Designing a minibinder against a Trichosporonaceae protein

The target is a phospholipase/carboxylesterase/thioesterase domain-containing protein from Trichosporonaceae.

Target sequence: MAETPITLKPAQATPSAPKPAPTRAALKPWDFEYVPAKDGKDANLLIMFHGLGDTKAPFAGLARQMSLPSTAVLSLQAPNPVPLMDNPSWSWYNTFDPMFNPLPNPDPSPTLPALRTLLAQLVGLGWRLPQIHLFGWAQGGTMALELALSVGRESVDVQLESGESVSGKRLGSVVSVCAGLESFPTGENKAATPALWFTRTDPRSVVEQRTEAALRKGFAHLEIVRGDAARGQDMPRSTAEWTGIMRFWGQVLARGDEGWKGDGEVYEVVRS

Starting binder sequence: MSFDLDVYVSDSGDPRAKRFRRVVDRLESLLEEAVENDDEELFREAMLSLLVEIIAFEQRYGGDFDIDVNIKASLN

Computed backbone of the complex, before any changes:
């Protein structure tokens, strides 16, 4: 007779079945580069938000190098073109006034409705919000954090073609590299999305303290990873600097359908 | 309208620094053209692009270079 594997612990089914690769039409009006999960298991979707004046391509390249298990990547292109550039360049929101002075408090909120619609479109393609993770650098880091806060304040509600309604206030996680919030959370109704802030700022500086305080008011769960302050604002450059981010992802990314295979007696995730 | 622009980047022989200098020089030439022709639209676009290019270079490569930028602009 056919045998069924015996699980040693209750299985928590992770919906890792393949999902349709998004088309430009499915995620209109967004431009992006999609990197499928190398193992074909769509347990996680990582949306990557590039910095000011950049494009989707470098983060798509990083996604291929990282090759996170059971994780597809959507490298988004920001919506606002920068004129007169030899290579196309984009921004998420305005950082300068019409007289070319830095805005004292840039406002990313005009971009949030389209990003919330993107999340709903991804749910329509079979993703669920806890499977969706955000990663952003600099301006893109702020954009990712503000999206996670927006979801925490007001649910993303989707009615599927099946008639099923899906609603959620929590993403899988958000990672911001060298960027904090532009909004001013009150500390009430904190977002449940787990957050990580990678920073190279001196922990005693006023900027660091204000940024940390705002993040702790906005997010119920915050982890801080510190890089080398002497390098200034920059992406993680070494294995050591990436280790904290990778450890965080090890805690928040869903594992595929592969279960525990050791000989211990703790119940583990298994296939069926 | 007027502008004053001083951009320094270390390691001027590095291909990334050379490309950055070329972009900055081109945008500076567009700014000069805008001033000469009293073209406010070109001035605004070139100045915005210059500011974004500088920020993008600092974000992308700031750990690899010493960068010093001094920009003044006026539309009168």
């Amino acid at each position: 007779m056919a045998e069924t594997p015996i699980t040693l612990k209750p299985a928590q089914a992770t919906p890792s079945a393949p999902k349709p690769a998004p088309t430009r039409a499915a995620l209109k009006p967004w431009d992006f580069e999609y990197v499928p999960a190398k193992d074909g298991k769509d347990a996680n979707l990582l949306i990557m938000f590039h910095g000011l004046g950049d494009t989707k391509a470098p983060f798509a390249g990083l996604a291929r190098q990282m090759s996170l298990p059971s994780t597809a990547v959507l490298s988004l292109q920001a919506p606002n073109p920068v004129p007169l550039m030899d290579n196309p360049s984009w921004s998420w929101y305005n950082t300068f006034d019409p007289m070319f002075n830095p805005l004292p408090n840039p406002d990313p909120s005009p971009t949030l409705p389209a990003l919330r619609t993107l999340l709903a479109q991804l749910v329509g393609l079979g993703w669920r919000l806890p499977q969706i993770h955000l990663f952003g650098w600099a301006q893109g880091g702020t954009m990712a954090l503000e999206l996670a806060l927006s979801v925490g304040r007001e649910s993303v509600d989707v009615q599927l073609e099946s008639g099923e309604s899906v609603s959620g206030k929590r993403l899988g996680s958000v990672v911001s590299v060298c960027a904090g919030l532009e909004s001013f959370p009150t500390g009430e109704n904190k977002a449940a999305t787990p957050a990580l802030w990678f920073t190279r700022t001196d922990p005693r500086s006023v900027v660091e303290q204000r940024t940390e305080a705002a993040l702790r008011k906005g997010f119920a769960h915050l982890e801080i990873v510190r890089g080398d302050a002497a390098r200034g604002q920059d992406m993680p450059r070494s294995t050591a600097e990436w280790t904290g981010i990778m450890r965080f992802w090890g805690q928040v990314l869903a594992r595929g359908d592969e279960g525990w295979k050791g000989d211990g007696e703790v119940y583990e995730v298994v296939r069926s | 309208m007027s502008f004053d622009l001083d951009v320094y980047v270390s390691d001027s022989g590095d291909p990334r620094a050379k490309r950055f200098r070329r972009v900055v020089d081109r945008l500076e030439s567009l700014l000069e053209e805008a001033v000469e022709n009293d073209d406010e639209e070109l001035f605004r676009e070139a100045m915005l692009s210059l500011l974004v290019e500088i920020i993008a270079f600092e974000q992308r490569y700031g750990g690899d270079f010493d960068i010093d930028v001094n920009i003044k602009a006026s539309l009168n």

All structures and mutation effects here are inferred from computer predictions, not measured.

1. Problem: What does R26N+R44L+M47W+I55Y do to the starting design? Solution: The candidate ranks far worse and is dropped. In the starting binder, R26 forms a salt bridge with target D86, and R26 and R44 hydrogen-bond to the target backbone at L84 and P98, respectively. Binder M47 rests on target F100, and binder I55 on target L52 and F96. Losing both arginines while enlarging two packed side chains may spoil the fit, but the candidate cannot be placed reliably on the target, so its contacts are unknown.

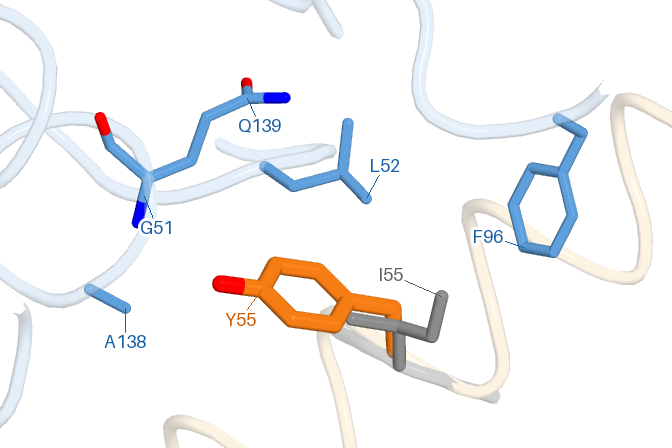
I55Y overlaid on the earlier pose, with the old side chain gray, the new one orange, and target G51, L52, F96, A138 and Q139 blue. Each close-up shows one of several predicted models, with close polar atoms joined by dashes; the description keeps to bonds found in a majority of the models.

2. Problem: How does R26E+E45T compare with the starting design? Solution: It is a poorer predicted binder and is not kept. In the binder's second helix, T45 lies against target P83 and L84 just as E45 does. In the first helix, R26E replaces the salt bridge and backbone hydrogen bond with a negative charge beside target D86. That reversal is the likelier cause, although neither mutation is tested alone.

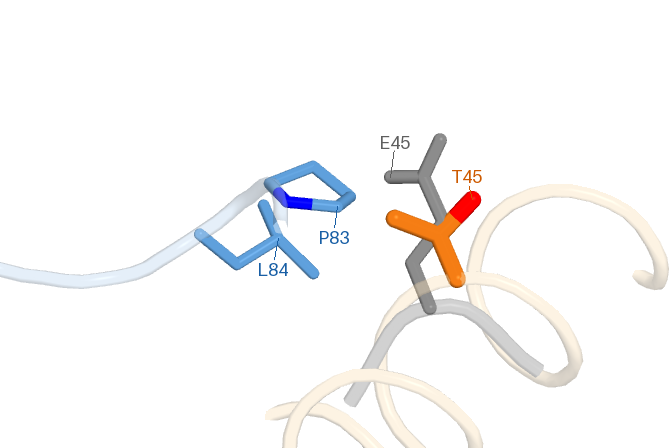
Binder mutation E45T beside target P83 and L84.

3. Problem: What follows from L42D+R44L in the binder's second helix? Solution: Binding is predicted to be much weaker, with no dependable arrangement of the complex, and the starting design stays. Binder L42 only grazes target L84, whereas binder R44 bonds to the backbone of target P98 and lies against F100. Leucine cannot make a side-chain hydrogen bond, and aspartate may unsettle the helix, so either mutation could be responsible.

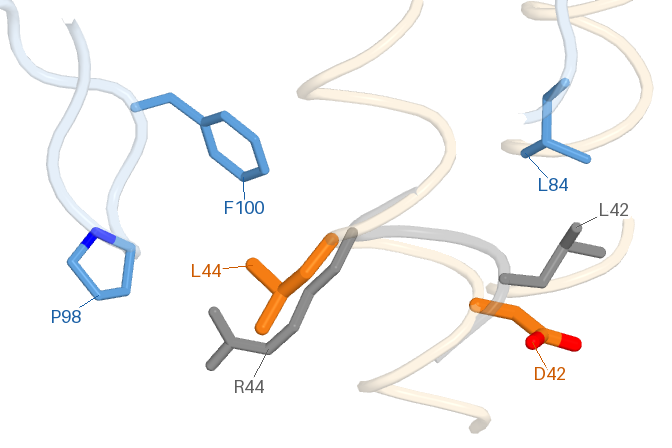
R44L and L42D with target L84, P98 and F100.

4. Problem: What happens when L48G removes a side chain from the same helix? Solution: The candidate is predicted to bind more tightly and becomes the running best. Binder L48 makes only glancing contact with target P83, F96 and F100, and G48 still brushes the two phenylalanines. Elsewhere, binder L27 gains packing against target L84, while binder I55 loses it against target F96. Removing bulk may let the helices settle differently on the target, outweighing glycine's usual cost to helix stability.

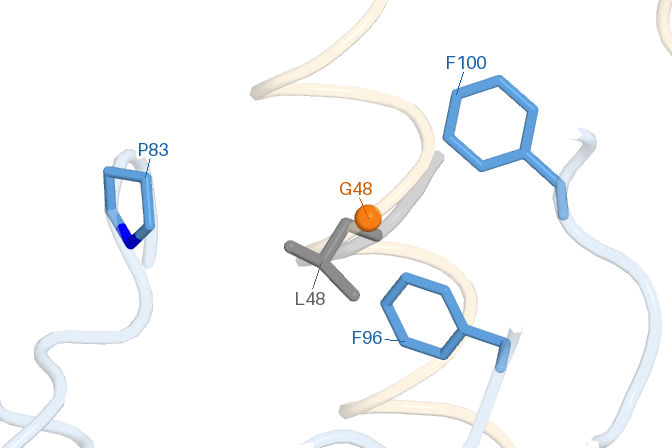
L48G with target P83, F96 and F100.

5. Problem: With G48 in place, how does V23R+R44V+S49M+A73L fare? Solution: It ranks far worse, gives no trustworthy binding pose and is discarded. Binder V23 sits at the fringe of target M85 and D86, and binder A73 at the fringe of target F100. Binder R44 and S49 hydrogen-bond to the target backbone at P98 and P83, respectively. Valine and methionine are poor substitutes for such polar side chains, which may explain the loss, though the four effects cannot be separated.

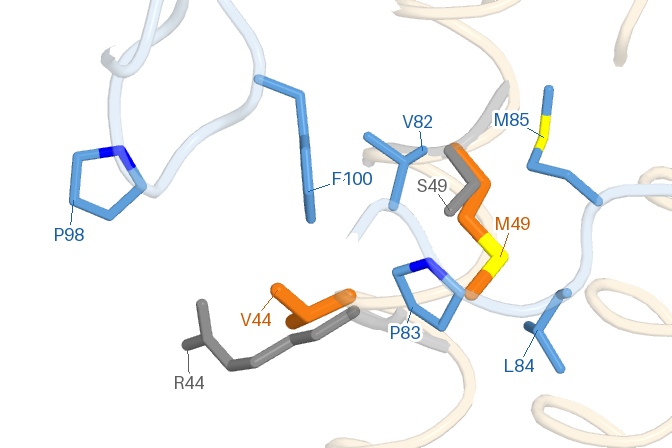
S49M and R44V overlaid on the earlier pose, with target V82 to M85, P98 and F100.

6. Problem: What is the effect of S49N+E53D, which keeps both positions polar? Solution: The pair is predicted to be very damaging, so the running best stands. There, binder S49 bonds to the backbone of target P83, and binder E53 lies along target M85. Asparagine is bulkier than serine and aspartate shorter than glutamate, so reach and shape may matter as much as polarity. The new complex is too uncertain to confirm this.

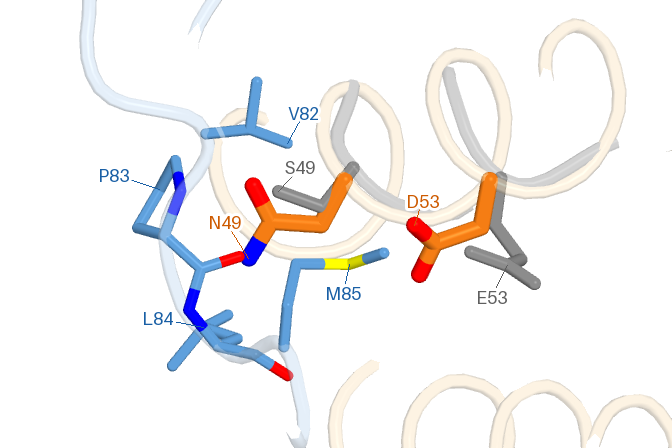
S49N and E53D superimposed on the earlier pose, beside target V82, P83, L84 and M85.

7. Problem: Where does R26L+M47F+R60E+L75F rank against the running best? Solution: It ranks far worse and is set aside, with no reliable placement on the target. In the running best, binder R26 bonds to the backbone of target L84, binder R60 pairs with target D234, and binder M47 and L75 meet target F100. The mutations remove a hydrogen-bond donor, reverse a paired charge and may crowd F100. Any of these could contribute.

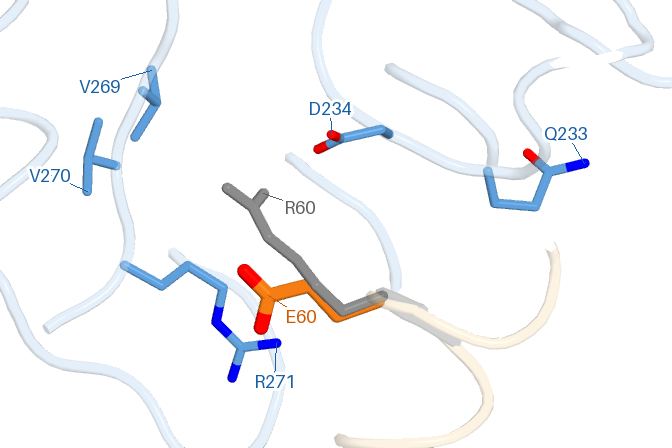
R60E overlaid on the earlier pose, with target Q233, D234 and V269 to R271.

8. Problem: How does the binder respond to the charge reversal E45K? Solution: The mutation is predicted to be tolerated, ranking about the same, and is not carried forward. Binder K45 packs against target P83 as the glutamate does, suggesting that this contact depends more on the side chain's carbon stem than on its charge. Binder R22 gains a salt bridge to target D86, while binder L27 loses its packing with target L84, changes that may offset each other.

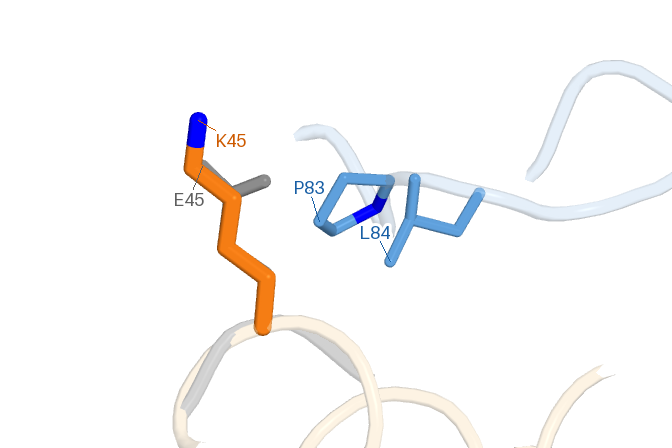
E45K next to target P83 and L84.

9. Problem: What does L75N do in the loop at the binder's end? Solution: The candidate is predicted to bind more weakly, so leucine stays. Binder L75 packs against target F100, but N75 hardly reaches it. A polar amide is probably a poorer cover for the aromatic ring than a hydrophobic side chain.

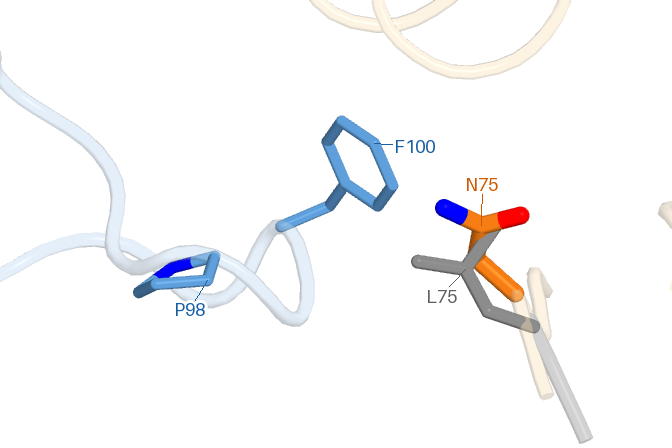
L75N with target P98 and F100.

10. Problem: And what about L75V at the same position? Solution: It ranks about level with the running best, which keeps L75. Binder V75 preserves the packing against target F100 despite being smaller. Together with the asparagine result, this suggests that hydrophobic contact matters more here than exact side-chain length.

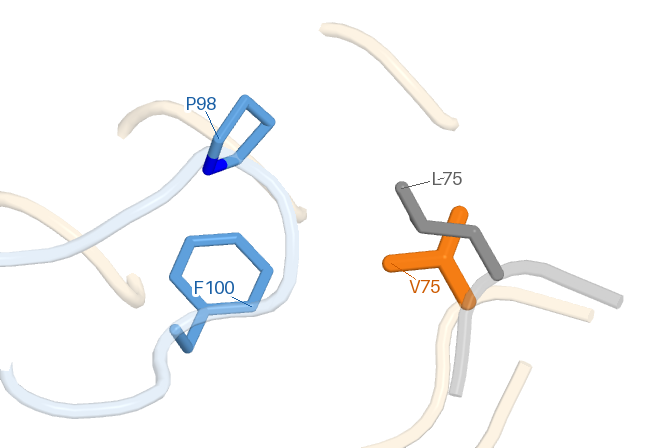
L75V with target P98 and F100.

11. Problem: How does M47E+R60K affect the design? Solution: It is a much poorer predicted binder, without a credible pose, and is dropped. M47E puts a charge where the binder's methionine meets the ring of target F100, which is likely to be unfavorable. R60K keeps the positive charge that pairs with target D234, but lysine has a shorter reach and different hydrogen-bonding geometry. The first change is chemically harsher, yet neither is isolated.

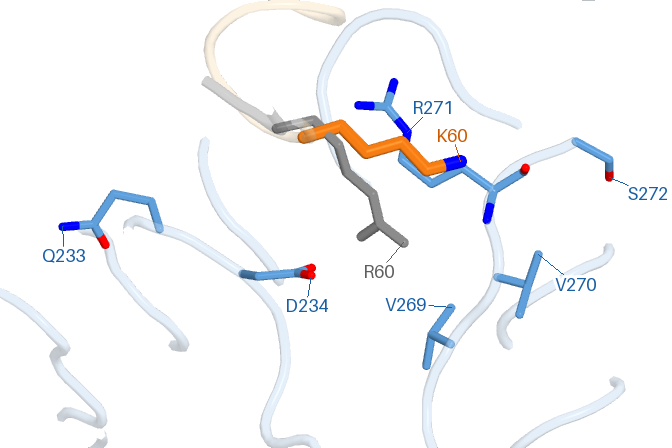
R60K superimposed on the earlier pose, with target Q233, D234 and V269 to S272.

12. Problem: What comes of L51W in the binder's second helix? Solution: The candidate ranks worse, and L51 is retained. The leucine contacts both F96 and F100 of the target. The tryptophan keeps target F100, hydrogen-bonds to its backbone and reaches target P102, but gives up F96. Binder R16 also comes near the like-charged target R237. The added contacts apparently fail to make up for the lost packing and possible repulsion.

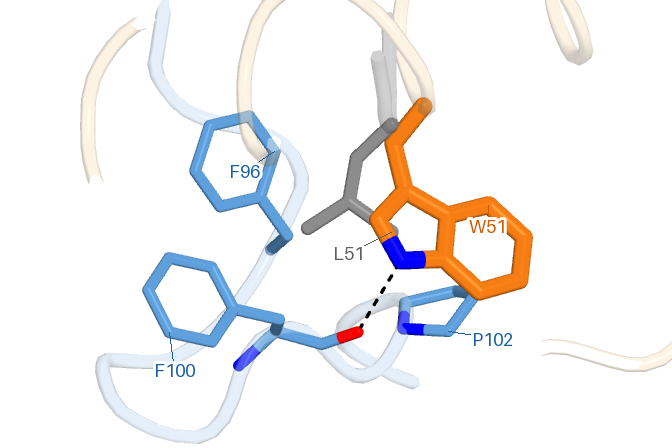
L51W among target F96, F100 and P102.

13. Problem: What does V23L+E58K, one mutation in each helix, do? Solution: The pair is predicted to be advantageous, and both mutations join L48G in the running best. Binder V23 only skims target M85 and D86, whereas the longer L23 packs against both, although binder L27 loses its packing with target L84. Binder position 58 has no persistent target contact before or after. The leucine's reach is the visible explanation, but an indirect contribution from K58 remains possible.

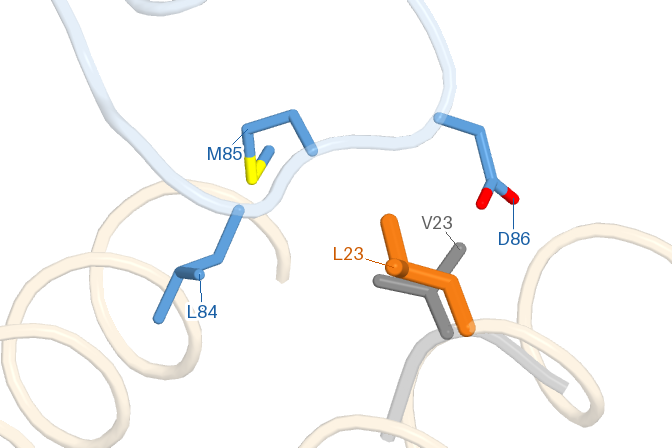
V23L beside target L84, M85 and D86.

14. Problem: How does L42M+I55Q+Q59D+A73V perform on this background? Solution: It is a better predicted binder, and all four mutations are carried forward. On the binder's second strand, V73 packs against target F100, which A73 only brushes. Binder Q55 keeps target L52 but loses F96, while binder M42 still grazes target L84 and binder D59 still meets target A138. Elsewhere, binder L27 and E45 gain packing with target L84, and binder F43 loses it with target F100. The larger valine and added contact around L84 may help, but no single mutation can take the credit.

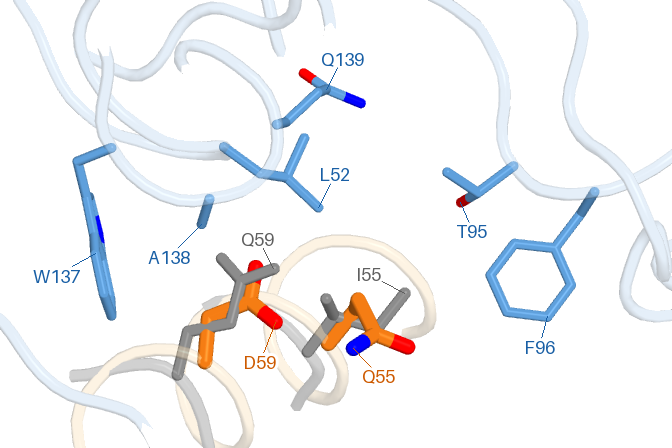
Q59D and I55Q with target L52, T95, F96 and W137 to Q139.

15. Problem: What changes when A56S adds a hydroxyl to the second helix? Solution: Predicted binding is about the same, and the running best keeps A56. Either residue makes only slight contact with target L52 and G53, and the hydroxyl finds no hydrogen-bond partner on the target. Binder D59 loses its packing against target A138 at little apparent cost.

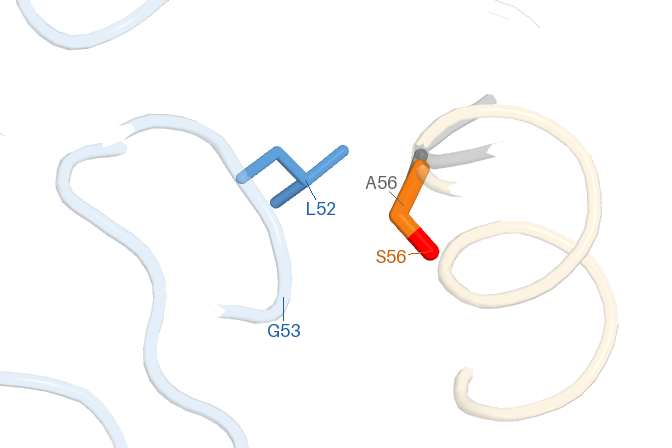
A56S near target L52 and G53.

16. Problem: What is the result of S49L+L51I+V52W+E53M? Solution: The candidate is predicted to bind far more weakly and is not adopted. In the running best, binder S49 bonds to the backbone of target P83. Binder L51 covers target F96 and F100, binder V52 meets target L52 and V82, and binder E53 lies along target M85. Losing the hydroxyl and forcing tryptophan into a valine's space could disrupt this central stretch, but the modelled complex is too uncertain to show how.

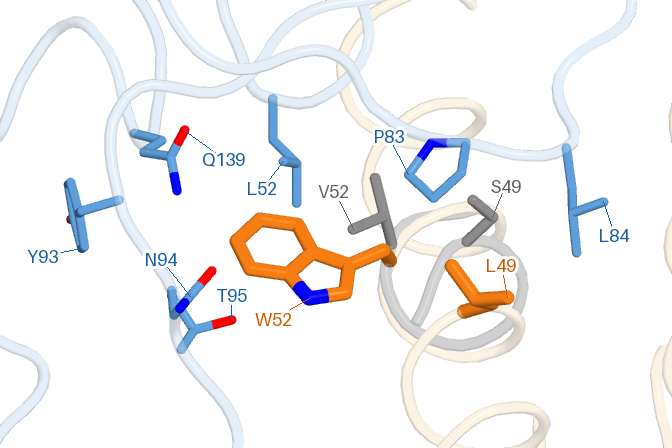
V52W and S49L overlaid on the earlier pose, with target L52, P83, L84, Y93 to T95 and Q139.

The best design overall is candidate 14, which carries V23L+L42M+L48G+I55Q+E58K+Q59D+A73V. It ranks far better than the starting design, and its interface is predicted with confidence.

Final binder sequence: MSFDLDVYVSDSGDPRAKRFRRLVDRLESLLEEAVENDDEEMFREAMGSLLVEIQAFKDRYGGDFDIDVNIKVSLN

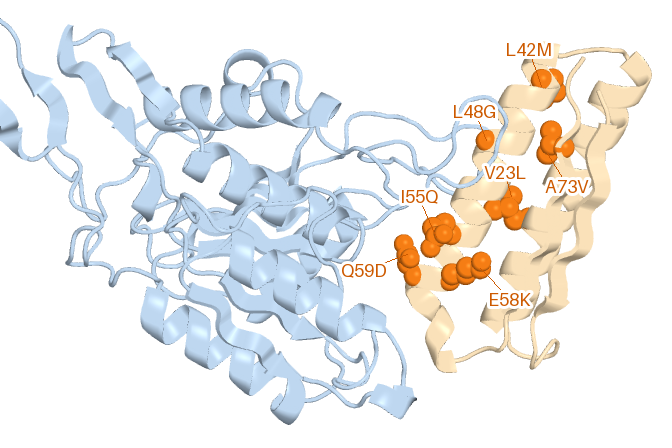
The final complex, with the target pale blue, the binder pale orange and side chains that differ from the start as orange spheres.

The predictions favor a binder that covers two largely hydrophobic target loops. At target V82 to D86, binder L23, L27, L30 and V52 supply aliphatic packing, helped by E45 and E53, and position 45 accepts either charge. At target F96 to F100, medium-sized hydrophobic residues at binder positions 47, 51, 73 and 75 surround F100. Leucine is favored over tryptophan at 51, and leucine or valine over asparagine at 75. Between the loops, glycine is favored over leucine at binder position 48.

The favored design also keeps its polar anchors. Binder R26, R44, S49 and R60 hydrogen-bond to the target backbone at L84, P98, P83 and G53, respectively, while R26 pairs with target D86 and R60 with target D54. Every candidate that replaces one of these ranks worse or far worse, though always alongside other mutations, so their individual importance is inferred. On balance, the predictions favor keeping those arginines and the small serine, and avoiding negative charge beside target D86, polar replacements for the hydrophobic residues around target F100, and bulky aromatics along the contact face of the second helix.